The starting design is a 67-residue minibinder that lays two helices and their connecting loop against its target, a type I restriction enzyme HsdR N-terminal domain-containing protein from a Saprospiraceae bacterium. All structures and binding outcomes here come from computation, and none has been measured.

Target sequence: MNLEKYFTFLKRNEGKIFDPIRKKWFIETKEEIVRQLMLHYLIYELKYGSGRIAVEKRIKLGNTIKRFDIVIYDLHIQPMILIECKSYTLDIKESAIYQIARYNITLKAPYLCITNGLIQNCAYINFTDMKIEKIDSLPYCISG

Starting design: MKTKLEKKAEEVVKDFIFLRGFFNPDKSIEENTDILVEAEEEDFDDEEELEEFRDLIREYLEEDERR

Predicted starting complex, target first:
Amino acid sequence: MNLEKYFTFLKRNEGKIFDPIRKKWFIETKEEIVRQLMLHYLIYELKYGSGRIAVEKRIKLGNTIKRFDIVIYDLHIQPMILIECKSYTLDIKESAIYQIARYNITLKAPYLCITNGLIQNCAYINFTDMKIEKIDSLPYCISG
Amino acid sequence: MKTKLEKKAEEVVKDFIFLRGFFNPDKSIEENTDILVEAEEEDFDDEEELEEFRDLIREYLEEDERR
């Protein structure tokens, strides 16, 4: 995946950046830039409609509530892809991979991705076989 | 009766034990303690509480290894 090519397409003004899913302007932190790069990639390259994408979604997991940076839902409104975005100044640590995997025990989304905008760690998880496979890219939206 | 911190540490270790079939199992207890603590550190504002959490994580991982 190449997220850097979307940087010039981001809507930025006076230290804020526009989110096309939440339809609001947010303070342009380093992490928010990465989130917006990822959103543009999902929408314009992978062709996910905005109705399938949730941003900073709060989901109840047992007795706790966790907030996920980006969630892609399948046609049955089940989590399909969970995405965590980190500042482009941070390395992607194993603890971050564990963290998203831990929250996914309940959600059982088959695809996980952690990105800092420069490097992306993506995985496919087969919960039947208890196996994880590193993948180079996330799936394109299946229209039908 | 377990404290809120003890319950959190127990849940984190239980989830780790479930997930280790997906990850490389050859890490030491100290390495796994570092990973688990780092994964949860954003939930803590107090360094003393974080250190108590770390001690609990290490203890629970040690208990699991002895089983």

The binder's first helix presents Phe16 and Leu19 to a target helix bearing Tyr98, Ala101, Arg102 and Ile105, while its Phe18 and Phe22 reach toward the target strand at Met130. Phe23 in the binder's loop lies against target Ile97, Tyr98 and Ala101. From the second helix, Ile35, Glu38 and Ala39 surround target Ser95. Salt bridges join binder Asp15 and Glu40 to target Arg102, binder Lys27 to Glu94, binder Glu38 to Lys93, and binder Asp43 to Lys66. Each new design mutates the working design, the best so far, and is compared with it.

The first design, Phe16Trp, is predicted to be tolerated, with essentially no change in binding. Both rings rest against target Tyr98, and the larger indole finds no additional partner. The working design keeps Phe16.

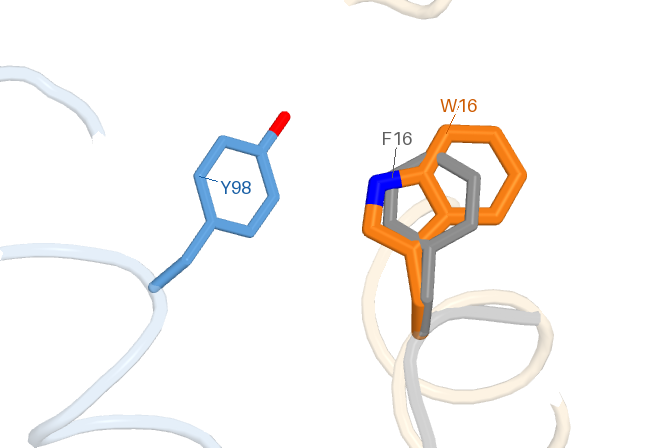
Phe16Trp beside target Tyr98, with the old side chain in gray, the new one in orange and target residues in blue. These views use one predicted model apiece and draw its polar contacts as dashes; a bond that most other predictions lack is treated as absent in the text.

With Leu19Phe, computed binding goes down sharply. Leu19 sits among Tyr98, Ala101, Arg102 and Ile105 on the target helix, whereas the mutant cannot be placed reliably. A rigid aromatic ring is probably too bulky for a space that suits branched leucine.

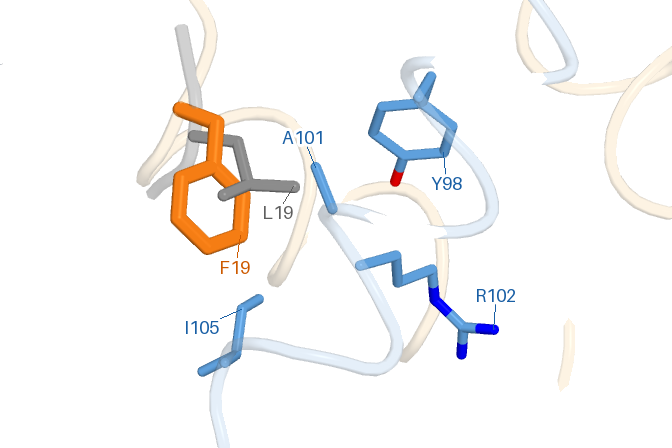
Leu19Phe, overlaid on the earlier pose, with target Tyr98, Ala101, Arg102 and Ile105.

The combination of Lys27Val, Ile35Ala, Glu38Ile and Ala39Val is strongly disfavored by the calculation, and its binding mode is uncertain. It removes the charges that pair with target Glu94 and Lys93, along with the side chain that hydrogen-bonds to Ser95. It also changes the size of both nonpolar residues beside that serine. Any of these changes could contribute.

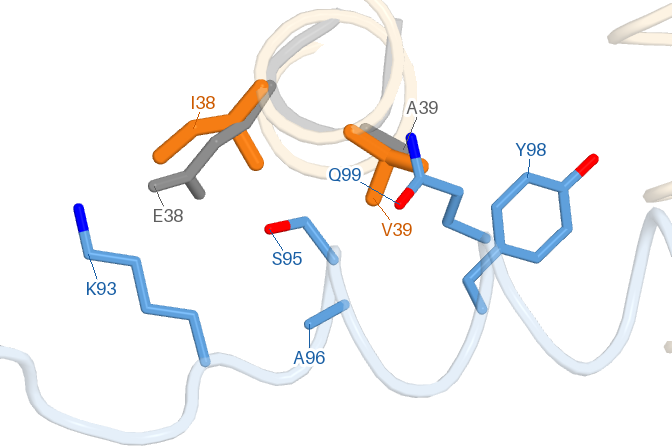
Ala39Val and Glu38Ile, overlaid on the earlier pose, near target Lys93, Ser95, Tyr98 and Gln99.

Phe23Asp with Leu36Phe is expected to reduce affinity. No dependable pose emerges, but the original Phe23 covers target Ile97, Tyr98 and Ala101, a nonpolar patch where a carboxylate would be costly to bury. Leu36 has no steady target contact at this stage, though enlarging it could disturb the binder's own fold.

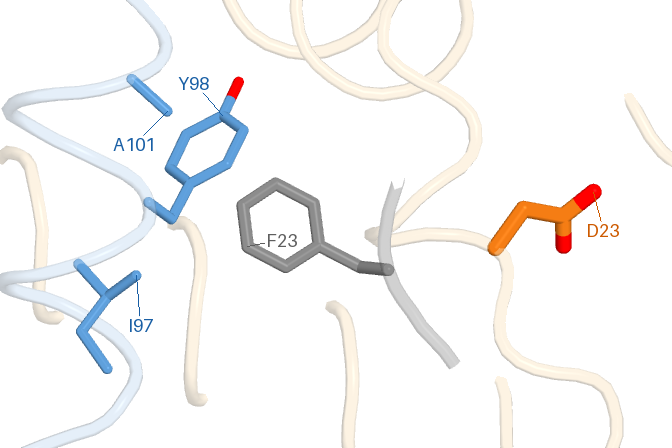
Phe23Asp, overlaid on the earlier pose, with target Ile97, Tyr98 and Ala101.

For Gly21Pro with Glu40Met, predicted affinity is higher. In the first helix, Pro21 meets target Ile132, where glycine made no lasting contact, and it may also stiffen the backbone. Met40 gives up the salt bridge to target Arg102 and only grazes that residue. Elsewhere, binder Val12 gains contact with target Tyr98, while binder Glu38 loses its hydrogen bond to Ser95. The new nonpolar contacts may outweigh the polar losses, although neither mutation can be credited alone. Both enter the working design.

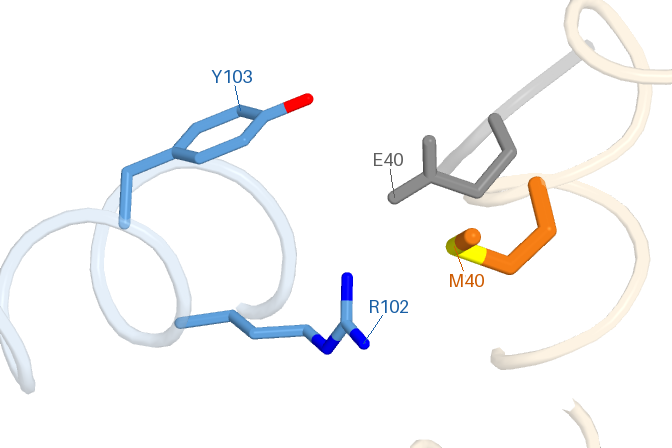
Glu40Met with target Arg102 and Tyr103.

Phe23Trp is predicted to be damaging. In the working design, this loop phenylalanine lies against target Glu94 and Tyr98, but tryptophan leaves them for Ile97. The larger ring apparently cannot occupy the same position, so Phe23 stays.

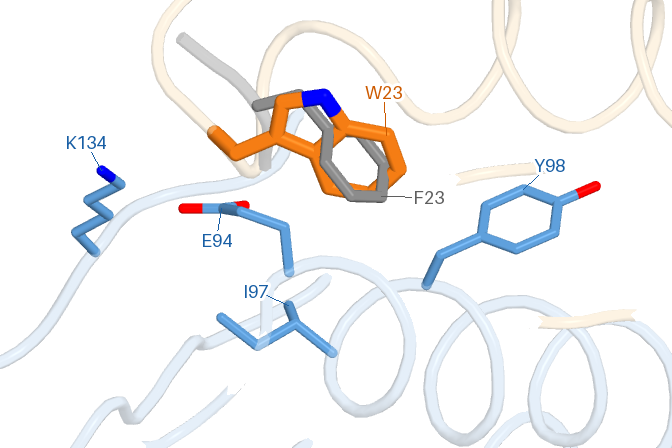
Phe23Trp among target Glu94, Ile97, Tyr98 and Lys134.

Predicted affinity is much lower when Val12Ile, Lys27Tyr, Ala39Thr and Met40Gln are made together. Ile12 keeps a backbone hydrogen bond to target Tyr98 but loses valine's close packing there. Tyr27 still touches target Glu94, without the charge needed for a salt bridge. Thr39 retains the backbone hydrogen bond to target Gln99 while packing less against it, and Gln40 merely brushes Gln99 and Arg102. The losses may well add up.

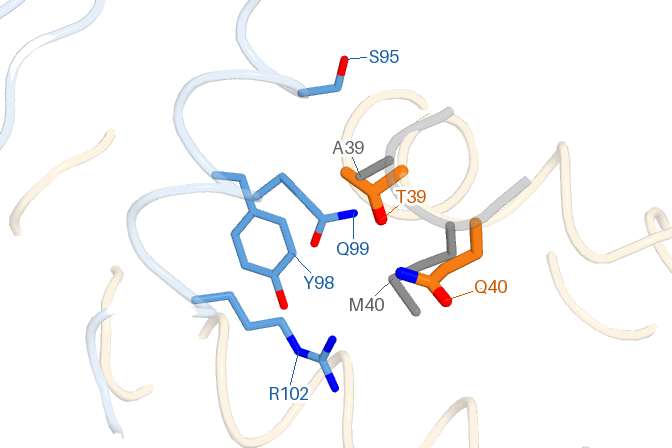
Ala39Thr and Met40Gln with target Ser95, Tyr98, Gln99 and Arg102.

Asn24Tyr with Ile35His is expected to reduce affinity greatly, and the complex is no longer modelled with confidence. Asn24 in the loop has only a glancing contact with target Glu94, while Ile35 fits against Glu94 and Ser95. A polar imidazole may replace that aliphatic surface poorly, or tyrosine may crowd the loop.

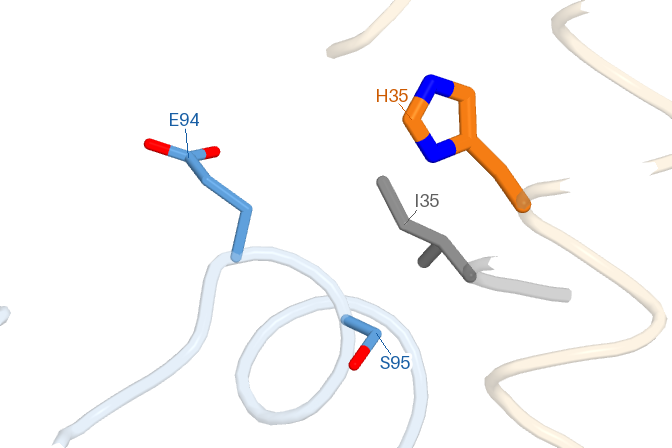
Ile35His, overlaid on the earlier pose, beside target Glu94 and Ser95.

Phe22Leu is predicted to be highly advantageous. Phe22, at the end of the first helix, reaches between the target's helix and strands to touch Ile97, Ala101, Leu112, Ala123, Ile125 and Ile132. Leucine keeps only Ile97 and Ile132, and binder Asn24 gains a backbone hydrogen bond to target Glu94. The smaller side chain perhaps relieves crowding and lets the adjoining loop settle. Touching more of the target need not mean fitting it better, and Leu22 joins the working design.

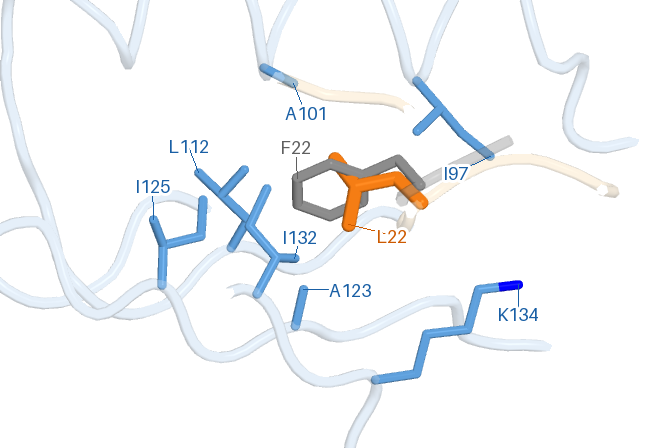
Phe22Leu among target Ile97, Ala101, Leu112, Ala123, Ile125 and Ile132.

Computed binding goes up with Thr3Ser, Asn24Pro, Glu31Gln and Asn32Val. Only position 24 touches the target, and proline there trades the backbone hydrogen bond to Glu94 for a faint contact. Binder Phe18 now also reaches target Phe127. The contacts at the mutated sites do not explain the gain, which might arise from a stiffer loop or a better-supported second helix. All four mutations are carried forward.

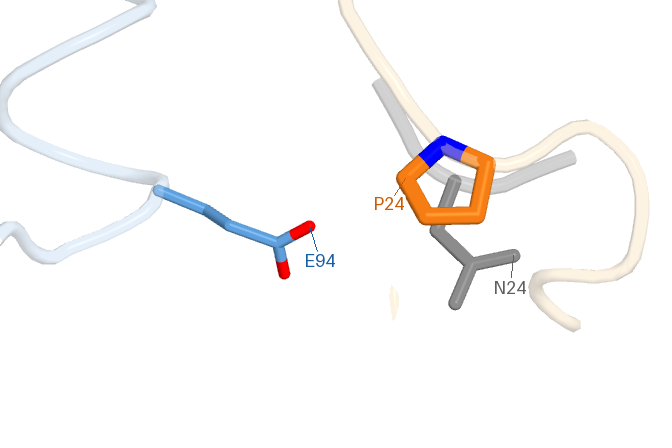
Asn24Pro next to target Glu94.

A design bearing Phe16Gln, Phe18Met, Lys27Asn and Leu36Met is heavily disfavored by the calculation. Met18 holds on to target Ile105 and Met130 but loses Phe127 and Ile132, and Asn27 offers Glu94 a hydrogen bond in place of a salt bridge. Gln16 and Met36 both touch target Tyr98, as their predecessors do in the working design. Lost aromatic surface and lost charge pairing are both plausible causes.

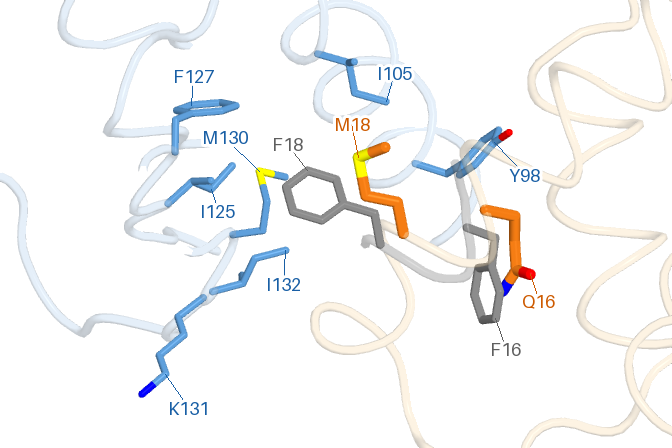
Phe18Met and Phe16Gln with target Tyr98, Ile105, Phe127, Met130 and Ile132.

Leu19Ala lowers predicted affinity. Leucine's broad contact with the target helix dwindles to light touches on target Ala101 and Ile132. Binder Asp15, Leu22 and Met40 pick up contacts with target Tyr98, Ala123 and Arg102, respectively, while Phe18 loses Phe127. These adjustments apparently fail to make up for the gap. With phenylalanine also disfavored here, the site seems to need a side chain of intermediate size.

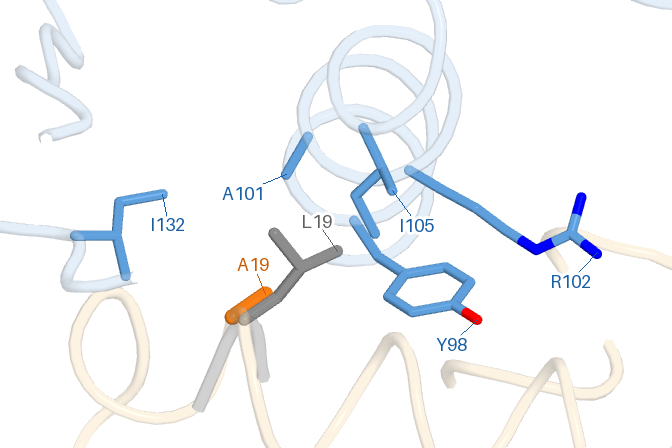
Leu19Ala with target Tyr98, Ala101, Arg102, Ile105 and Ile132.

Pairing Val12Ile with Met40Glu is predicted to be very damaging. Ile12 preserves both the packing and the backbone hydrogen bond at target Tyr98, and Glu40 restores the salt bridge to Arg102, yet binder Phe18 slips away from target Phe127. These contacts hardly account for so large a drop. They do show that adding a salt bridge is no guarantee of better computed binding.

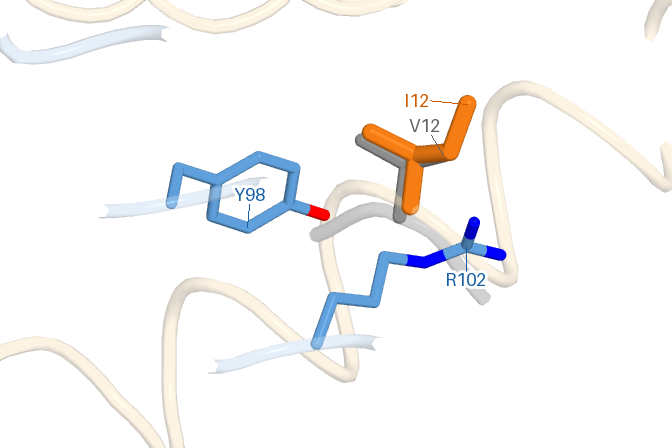
Val12Ile near target Tyr98 and Arg102.

With Asp15Glu, Phe18Met, Glu38Tyr and Ala39Thr, computed binding goes down steeply, and the binder's position is unresolved. The longer Glu15 could misalign the salt bridge to target Arg102, and Tyr38 has no charge to pair with Lys93. Met18 removes the ring from the target's nonpolar strand and loop surface, while Thr39 adds bulk near Gln99. Their separate effects are unknown.

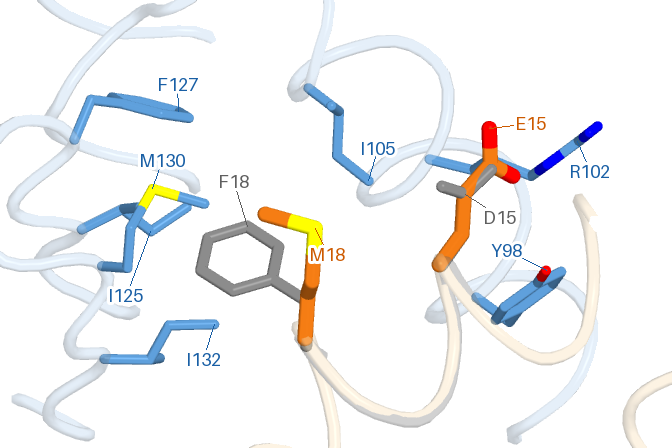
Phe18Met and Asp15Glu, overlaid on the earlier pose, with target Arg102, Ile105, Phe127, Met130 and Ile132.

The calculation strongly disfavors Leu36Lys with Glu38Leu and yields no trustworthy complex. In the second helix, Leu36 lies against target Tyr98 and Glu38 pairs with target Lys93. The mutations put a charge at the nonpolar contact and remove one from the salt bridge, so both probably mismatch their surroundings.

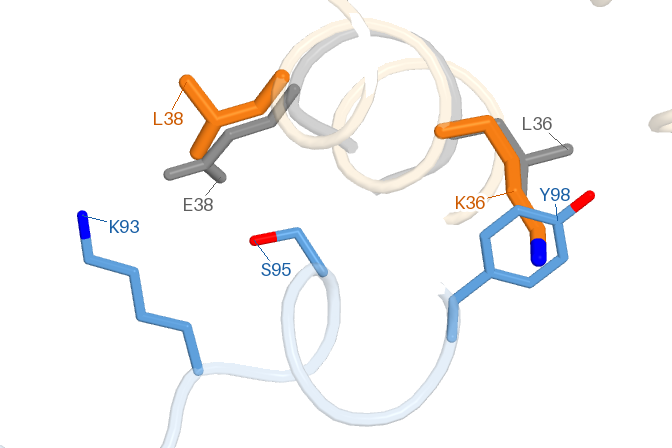
Leu36Lys and Glu38Leu, overlaid on the earlier pose, with target Lys93, Ser95 and Tyr98.

Ala39Val, made alone, is expected to reduce affinity. Valine touches target Ser95, Tyr98 and Gln99 just as alanine does, but the backbone hydrogen bond to Gln99 disappears. Its branched side chain probably holds the binder's helix slightly too far away.

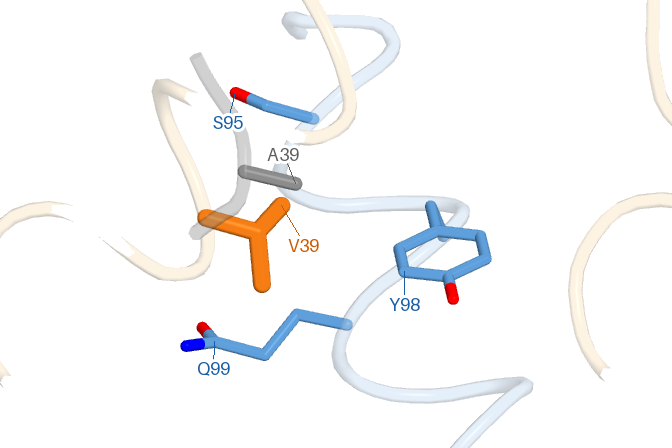
Ala39Val against target Ser95, Tyr98 and Gln99.

Predicted affinity is far lower for Val12Leu, Asp15Asn, Glu38Tyr and Met40Val. Asn15 and Tyr38 stay in contact with the target but forfeit the salt bridges to Arg102 and Lys93. Leu12 shifts its side chain from target Tyr98 to Arg102 while keeping its backbone hydrogen bond, Val40 only skims Arg102, and binder Ile35 gains contact with Tyr98. Neutralizing both acids is a likely, though not isolated, cause.

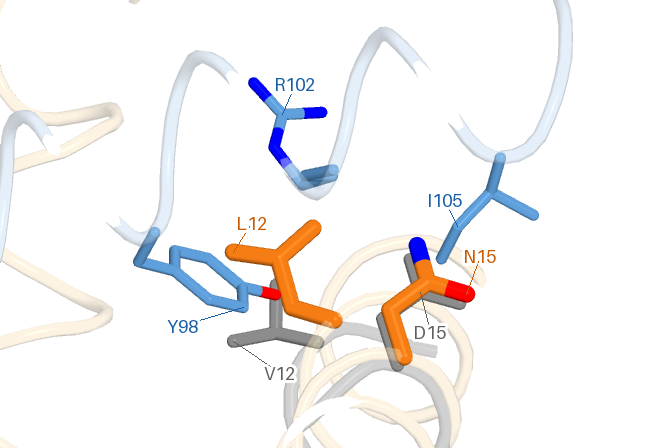
Asp15Asn and Val12Leu with target Tyr98, Arg102 and Ile105.

The best design overall therefore carries Thr3Ser, Gly21Pro, Phe22Leu, Asn24Pro, Glu31Gln, Asn32Val and Glu40Met. Its predicted affinity is much higher than that of the starting design, and its interface is modelled with confidence.

Final design: MKSKLEKKAEEVVKDFIFLRPLFPPDKSIEQVTDILVEAMEEDFDDEEELEEFRDLIREYLEEDERR

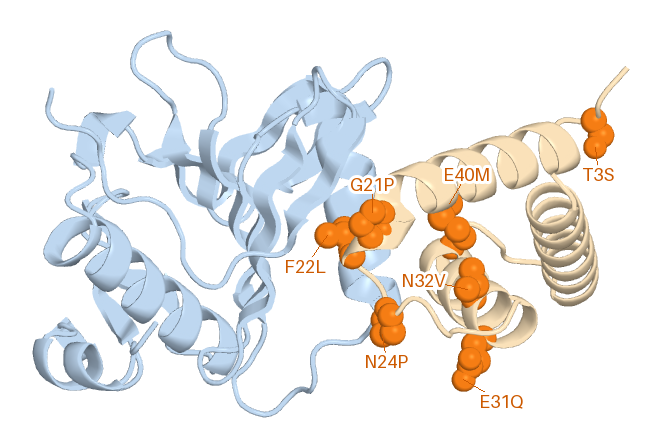
The final complex, with the target in pale blue, the binder in pale orange and side chains that differ from the start as orange spheres.

For this target, the predictions favor closely fitted nonpolar side chains around Tyr98 and the neighboring strands. The clearest evidence comes from single mutations in the binder. Position 19 prefers leucine to alanine or phenylalanine, position 22 prefers leucine to phenylalanine, and position 23 prefers phenylalanine to tryptophan. Alanine suits position 39 better than valine, leaving its backbone within reach of target Gln99, while position 16 accepts either phenylalanine or tryptophan.

The other preferences rest on combined mutations and are less certain. They favor binder Phe18 and Pro21 near target Ile132, Val12 and Leu36 against Tyr98, and Ile35 beside Ser95. They also favor keeping binder Asp15, Lys27 and Glu38 opposite target Arg102, Glu94 and Lys93, whereas an acid at position 40 appears dispensable. The changes to avoid are extra bulk at the snug sites, a side chain too small to fill position 19, charge on the nonpolar patch, and loss of the three retained salt bridges.